The target is a DUF3861 domain-containing protein from Pseudomonadota.

Target sequence: MKQHRYQITVEHLADAHGNPSTHAEPLRFEAGNHDDILAIAGRMRSRGEFPPDTANALAVGLKLFSEVMLENRGHPLFVDFAPHFRAFMQHLKNGAQRSGADATAAEAAPGSDPQ

Starting minibinder sequence: MTLEEVLSGLSPTNRLMLEAYLYADYGDDDWEGYDRVAEEAYRAYEERVRAGEASSDEDAFEFLFDALHDYKEAR

All structures and binding effects described here are computed predictions that have yet to be tested by experiment.

## Variant 1: D29->L

For D29->L, predicted binding to the target is steady. In the starting design, binder D29 sits in a loop and only grazes target K93 and Q97. Leucine rests more fully against K93, but binder D25 and D28 lose their backbone hydrogen bonds to that lysine while other contacts form nearby. The gains and losses may simply cancel. The starting design remains the parent sequence, the best so far and the one on which the next variant is built.

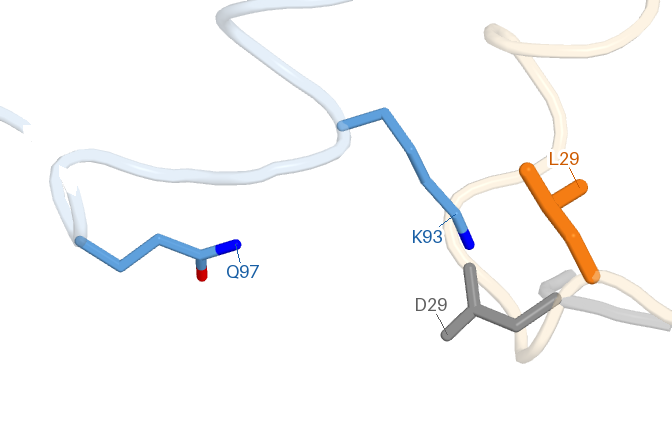
D29->L beside target K93 and Q97, with the old side chain in gray, the new one in orange and target residues in blue. Here and below, any dashes link polar atoms that lie close in one sampled model; the text follows the consensus of the predictions, so the two can differ.

## Variant 2: Y26->H and F61->V

After Y26->H and F61->V, the binder is expected to show a large loss in affinity. In the parent, loop residue Y26 lies against target R43, M44, R47 and K93, and F61 in helix 4 meets target R73. The variant cannot be placed on the target with confidence, so its contacts are unknown. Shrinking both side chains may remove too much packing, but their effects cannot be separated. Neither mutation is kept.

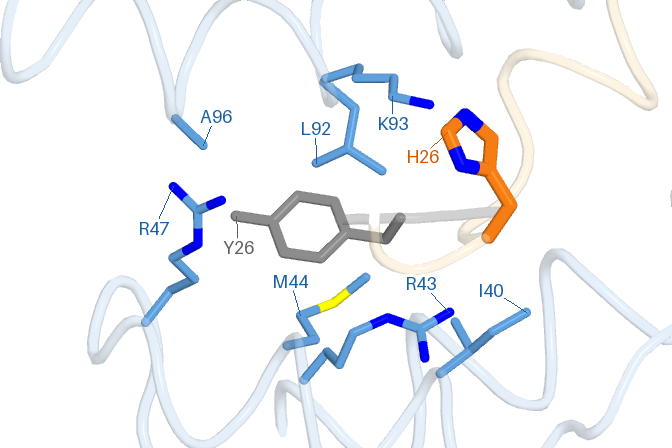
Y26->H, laid onto the parent's pose, with target residues including R43, M44, R47 and K93.

## Variant 3: M17->L

M17->L is a predicted gain for binding. From helix 2 of the binder, methionine touches target M69, R73, F78 and A82. Leucine keeps all of these but F78, and a backbone hydrogen bond to target K93 passes from binder D28 to G27. Leucine is similarly hydrophobic but less flexible, so it may settle onto this largely nonpolar patch at a lower cost. L17 joins the parent sequence.

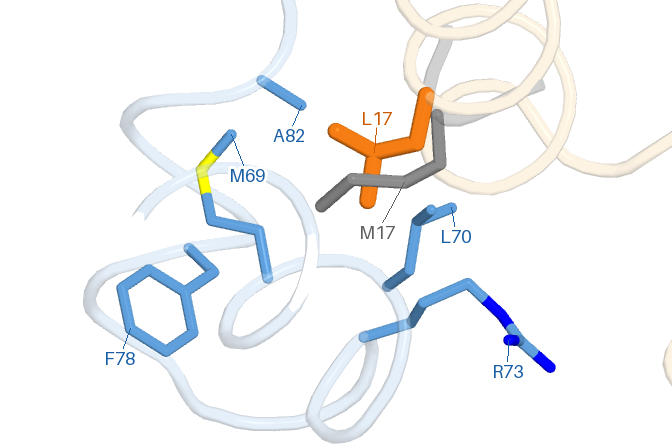
M17->L among target M69, L70, R73, F78 and A82.

## Variant 4: E19->S

The computed verdict on E19->S is an impaired binder. E19, in helix 2, lies along target R86 and forms a salt bridge with it. Serine still makes a hydrogen bond to R86, but it is short and uncharged. Giving up both the charge pairing and the packing is the likely cost, and the parent keeps E19.

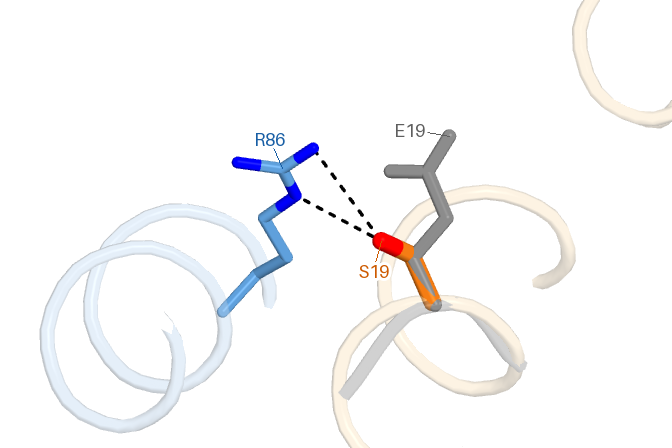
E19->S next to target R86.

## Variant 5: Y26->I and G27->S

The binder's loop receives Y26->I and G27->S, and the predicted outcome is a steep decline in binding. In the current parent, Y26 reaches a mostly hydrophobic group of target residues: I40, M44, M89, L92 and K93. Isoleucine touches only target R47. Serine meets target R43 but lacks the backbone hydrogen bond from G27 to target K93, and binder D29 loses its salt bridge to that lysine.

Isoleucine branches close to the backbone, and serine allows fewer backbone shapes than glycine, so either might distort the loop. Both are discarded.

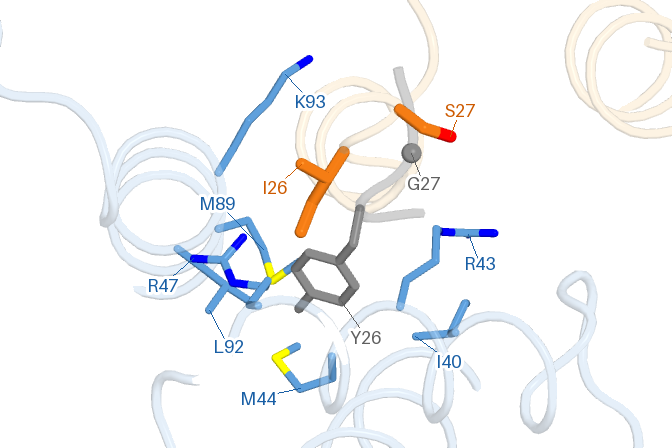
Y26->I and G27->S with target residues including I40, R43, M44, R47 and K93.

## Variant 6: L17->A and D70->A

For L17->A with D70->A, modelled binding is lower. Alanine at 17 still touches target R73 but no longer reaches M69 or A82. In helix 4, alanine at 70 gives up the salt bridge to target K2 and has no lasting contact in its place. Lost hydrophobic packing is a plausible cause, though the paired mutations leave each one's share open. The parent sequence is unchanged.

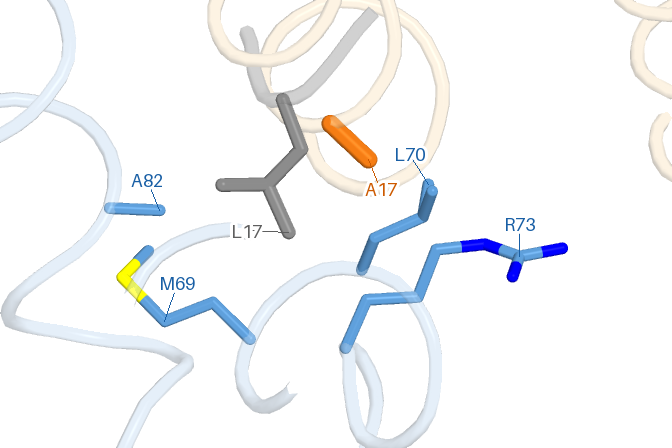
L17->A among target M69, L70, R73 and A82.

## Variant 7: Y23->M

After Y23->M, the binder is predicted to match the parent sequence in affinity. At this helix 2 position, tyrosine and methionine both lie against target R86, M89, Q90 and K93. A long nonpolar side chain appears to cover this surface about as well as an aromatic ring. A few contacts elsewhere drop out, including the backbone hydrogen bond from binder G27 to target K93, with no evident net cost. Y23 stays.

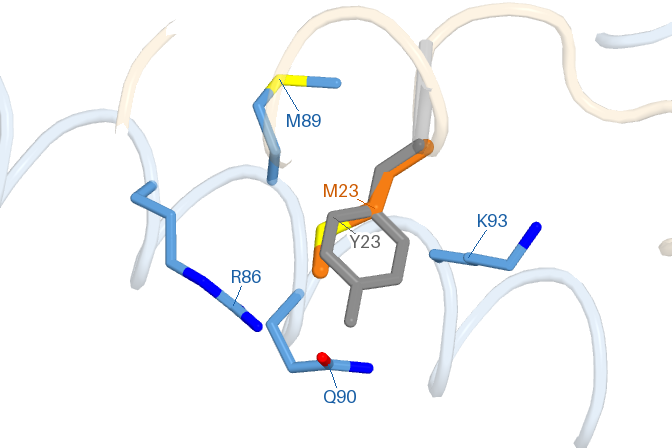
Y23->M against target R86, M89, Q90 and K93.

## Variant 8: D25->A and F65->Y

Together, D25->A and F65->Y are a large predicted loss for binding. In the parent, D25 at the end of helix 2 makes a backbone hydrogen bond to target R43, and F65 in helix 4 sits against target H34 and L70. No reliable bound arrangement emerges for the variant. The added hydroxyl might be hard to bury near L70, or alanine might alter the end of the helix, but there are no new contacts to check either idea against. Neither mutation is carried forward.

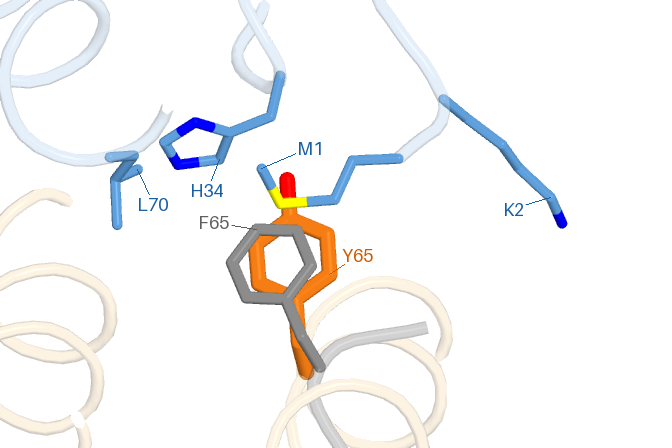
F65->Y near target M1, K2, H34 and L70.

## Variant 9: Y21->F and D25->A

The variant carrying Y21->F and D25->A is predicted to be a severely impaired binder. Y21, in helix 2, only brushes the target, whereas phenylalanine settles against target H34, S66 and L70. At position 25, the backbone hydrogen bond to target R43 disappears. The adjoining binder loop also loosens: Y26 leaves target I40, and G27 and D29 lose their bonds to target K93.

D25->A is common to this variant and the previous one, which makes it a suspect, although neither tests it alone. The parent sequence stands.

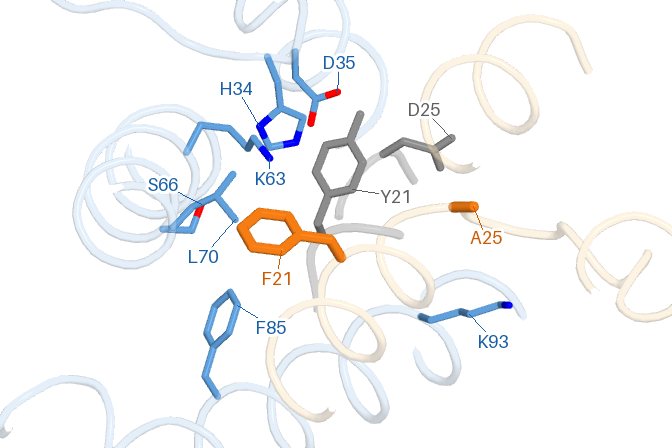
Y21->F and D25->A with target residues including H34, S66, L70 and K93.

## Variant 10: L16->S

The mutation L16->S is made in helix 2, and the computed outcome for binding is an improvement. Leucine touches target A82, P83 and R86, while serine keeps only A82 and R86. Farther away, binder H69 loses its packing with target K2, and binder K72 its salt bridge to target D35. The contacts do not explain the gain, but a large hydrophobic side chain seems unnecessary here. S16 enters the parent sequence.

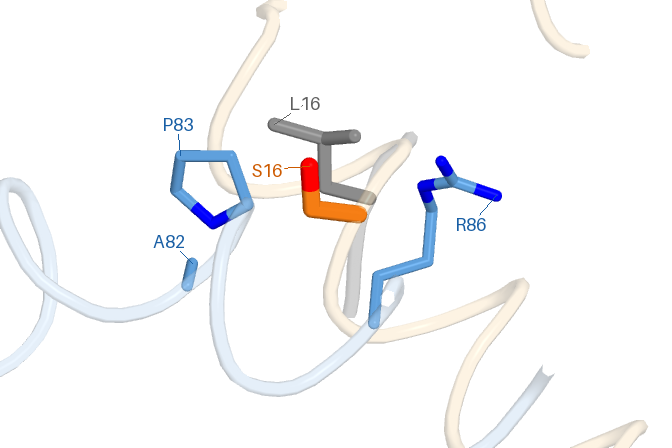
L16->S beside target A82, P83 and R86.

## Variant 11: A24->M

For A24->M, binding is predicted to be lower. A24, in helix 2, makes only glancing contact with target I40, K63 and M89. Methionine presses against target K63, S66, F85 and M89, while binder Y26 loses its own contact with M89. The longer side chain may crowd its neighbors, so added contact need not mean a better fit. Alanine is retained.

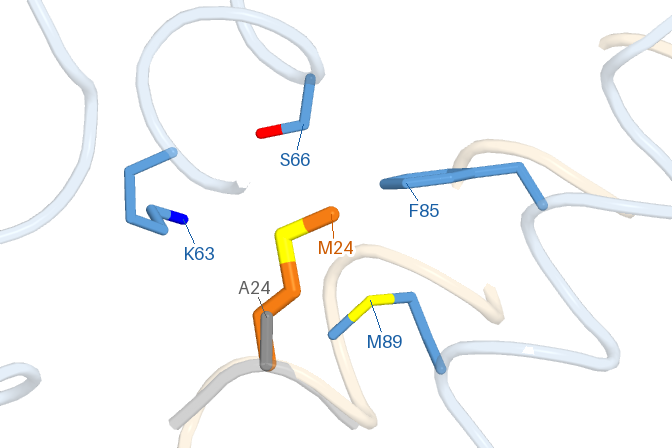
A24->M among target K63, S66, F85 and M89.

## Variant 12: P12->E and Y26->L

After P12->E and Y26->L, the binder is expected to gain affinity over the parent sequence. P12, in helix 2, has no stable target contact, whereas glutamate reaches target P83. Leucine at 26 keeps the tyrosine's contacts with target I40 and M44 but lets go of M89 and L92. Binder H69 gains a hydrogen bond to the backbone of target K2, and binder K72 recovers its salt bridge to target D35.

Unlike the isoleucine of variant 5, leucine stays on I40 and M44, which suggests that reaching them matters more than having a ring. Neither mutation can be credited alone, and both pass into the parent sequence.

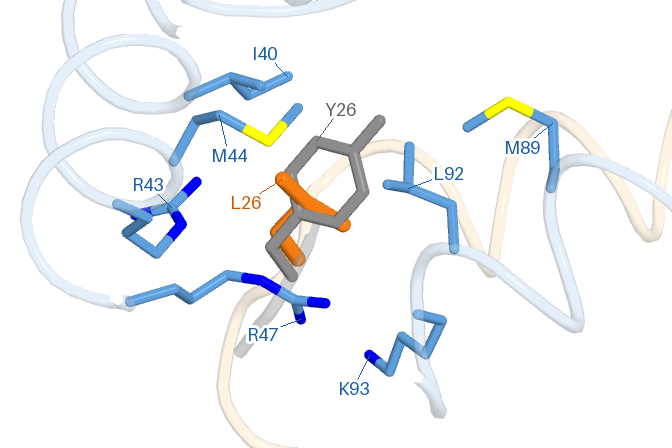
Y26->L with target residues including I40, M44, M89 and L92.

## Variant 13: F61->L

F61->L is a modelled loss for binding. Both side chains touch target R73 from helix 4, but with leucine present, binder N14 loses its hydrogen bond to that arginine. A flat aromatic ring is a good partner for arginine's charged group and may hold R73 where other binder residues can reach it. This would also fit variant 2, which included valine here. The parent keeps F61.

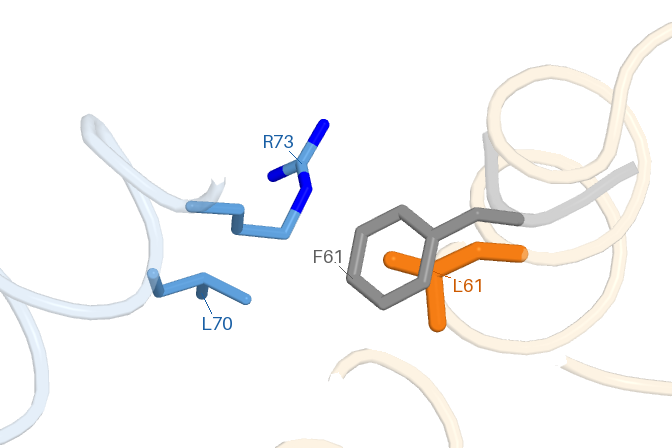
F61->L beside target L70 and R73.

## Variant 14: D25->E

For the D25->E variant, the predicted verdict is an equivalent binder. In the current parent, D25 touches target I40 and makes a backbone hydrogen bond to target R43. Glutamate preserves that bond and adds a salt bridge to R43, but it leaves I40 and brings its negative charge close to target D35. Attraction and repulsion may offset one another. The mutation is not adopted.

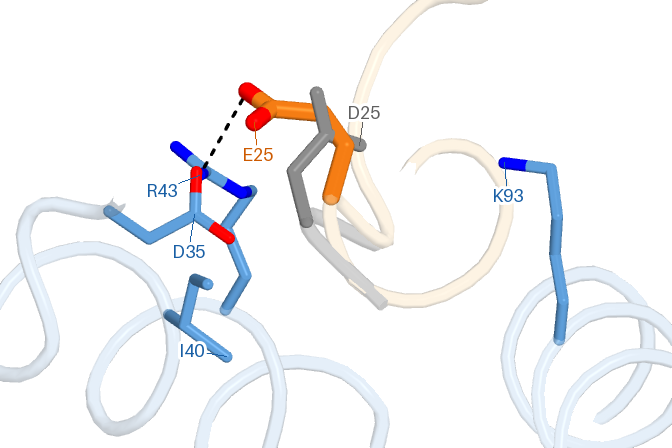
D25->E among target D35, I40, R43 and K93.

## Variant 15: A20->W

Helix 2 receives A20->W, and the expected outcome for binding is a sharp decline. Alanine already nestles against target F85, R86 and M89. Tryptophan extends to target S66 and L70 as well, while binder T13 loses contact with target V79. The likely reading is that the helix lies close to the target here and cannot take a bulky ring without shifting. A20 remains.

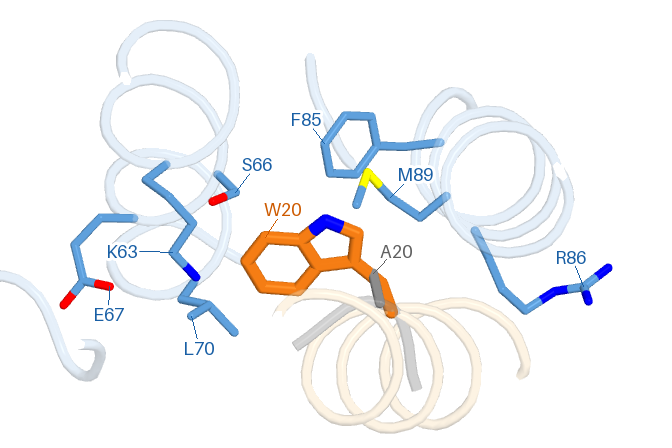
A20->W with target residues including S66, L70, F85, R86 and M89.

## Variant 16: D25->Y

For D25->Y, computed binding holds steady. Tyrosine trades contact with target I40 for packing along target R43, and the backbone hydrogen bond to R43 survives. A negative charge therefore seems dispensable at binder position 25. Aspartate, glutamate and tyrosine all support this bond, whereas it is absent with the alanine of variant 9, hinting that local backbone geometry is what counts. The parent retains D25.

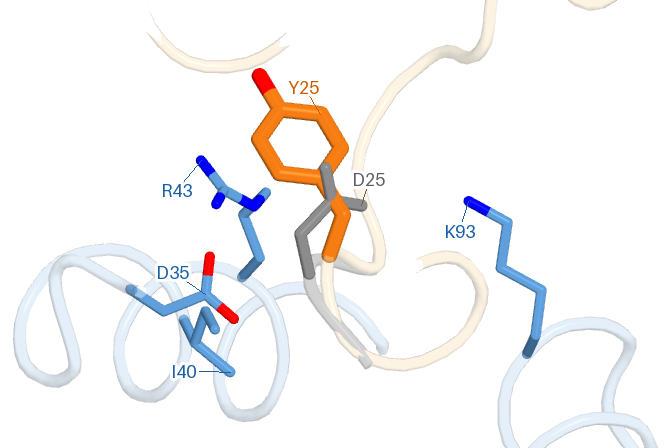
D25->Y among target D35, I40, R43 and K93.

## Variant 17: E58->D

After E58->D, predicted affinity is on a par with the parent sequence. The shorter acid still forms a salt bridge from helix 4 to target R73, so either length appears to serve. Binder D70 loses its salt bridge to target K2 without an evident penalty, an indirect hint that L17->A is the costlier part of variant 6. E58 stays.

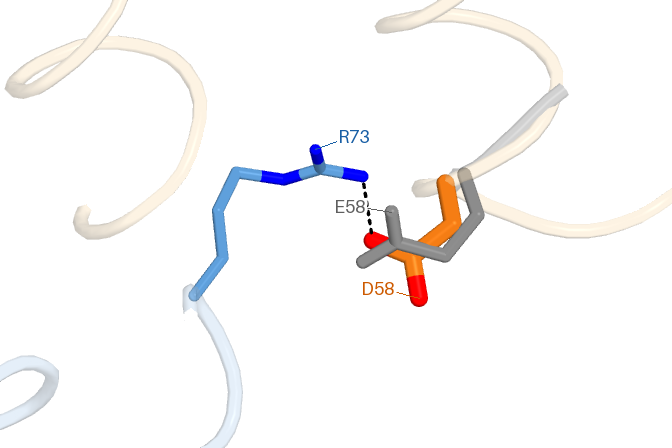
E58->D next to target R73.

## Variant 18: A60->K

A60->K is predicted to be binding-neutral. Although position 60 adjoins F61 in the binder's helix 4, neither alanine nor lysine makes a persistent contact with the target. Successive residues in a helix point in different directions, which probably lets this one take a long, charged side chain without disturbing the interface. The parent sequence is left as it is.

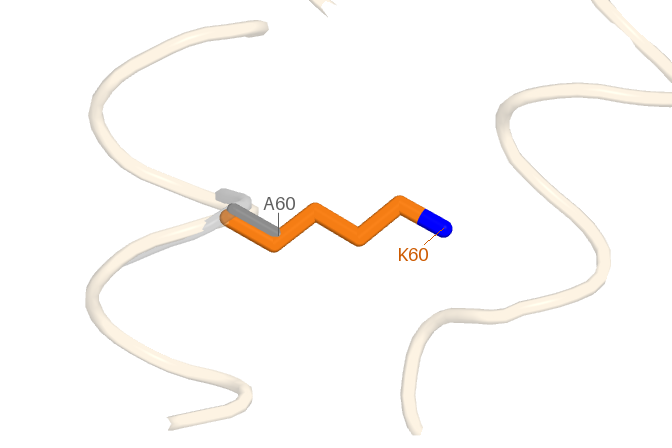
A60->K, with no target residue close enough to be drawn.

## Variant 19: A24->R

The modelled verdict on A24->R is a greatly impaired binder. Where alanine scarcely meets the target, arginine forms salt bridges with target D35 and E67 and hydrogen bonds with target N33 and S66. It also places a positive charge beside target K63. Meanwhile, binder S16 leaves target R86, and hydrogen bonds are lost from binder Y23 to target Q90 and from binder H69 to the backbone of target H34.

As with methionine, bulk at position 24 seems to disturb the surrounding fit, and charge repulsion may add to the damage. The mutation is dropped.

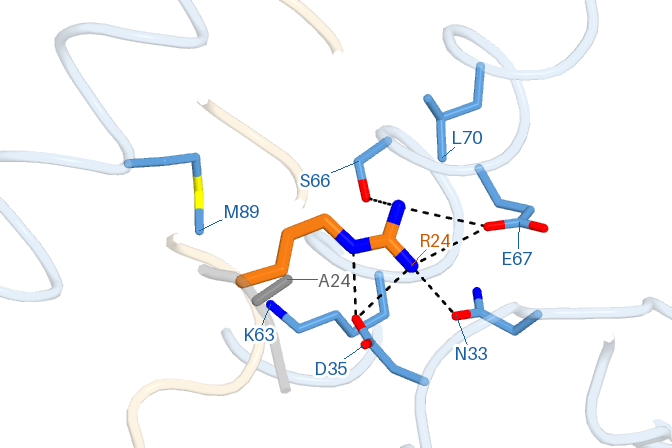
A24->R with target residues including N33, D35, K63, S66 and E67.

## What the target wants from a binder

The best design overall is variant 12, which carries P12->E, L16->S, M17->L and Y26->L. It is predicted to bind far better than the starting design, and its interface is modelled with confidence.

Final sequence: MTLEEVLSGLSETNRSLLEAYLYADLGDDDWEGYDRVAEEAYRAYEERVRAGEASSDEDAFEFLFDALHDYKEAR

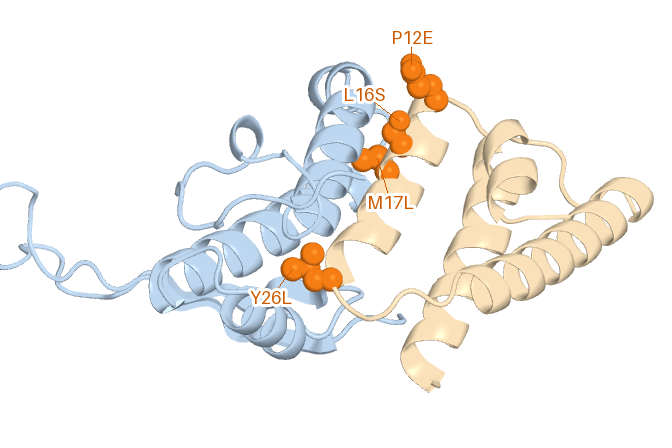
The whole final complex, with the target in pale blue, the binder in pale orange and the side chains that differ from the start as orange spheres.

Along binder helix 2, the predictions favor leucine at 17, against target M69, R73 and A82, and glutamate at 19 to pair with target R86. They favor small residues nearby: serine at 16 and alanine at 20 and 24. Position 23 accepts tyrosine or methionine over target M89, Q90 and K93.

Where that helix enters the loop, position 25 can be aspartate, glutamate or tyrosine, each preserving the backbone hydrogen bond to target R43. The favored loop has leucine at 26, reaching target I40 and M44, followed by glycine. The benefit of that leucine cannot be separated from that of glutamate at 12.

On helix 4, the predictions favor an aromatic ring at 61 and accept either acid at 58. With binder N14 and E62, these surround target R73. Binder F65 covers target H34 and L70, while binder H69, K72 and E73 add polar contacts that no mutation tests directly.

The clearest things to avoid are bulk at 20 or 24, loss of the acid at 19 and loss of the ring at 61. Alanine at 17 or 25, histidine or isoleucine at 26, serine at 27, phenylalanine at 21 and tyrosine at 65 also warrant caution, though each appears only in a double mutant. Overall, the predictions favor side chains that preserve the fit of their neighbors over those that merely touch more of the target.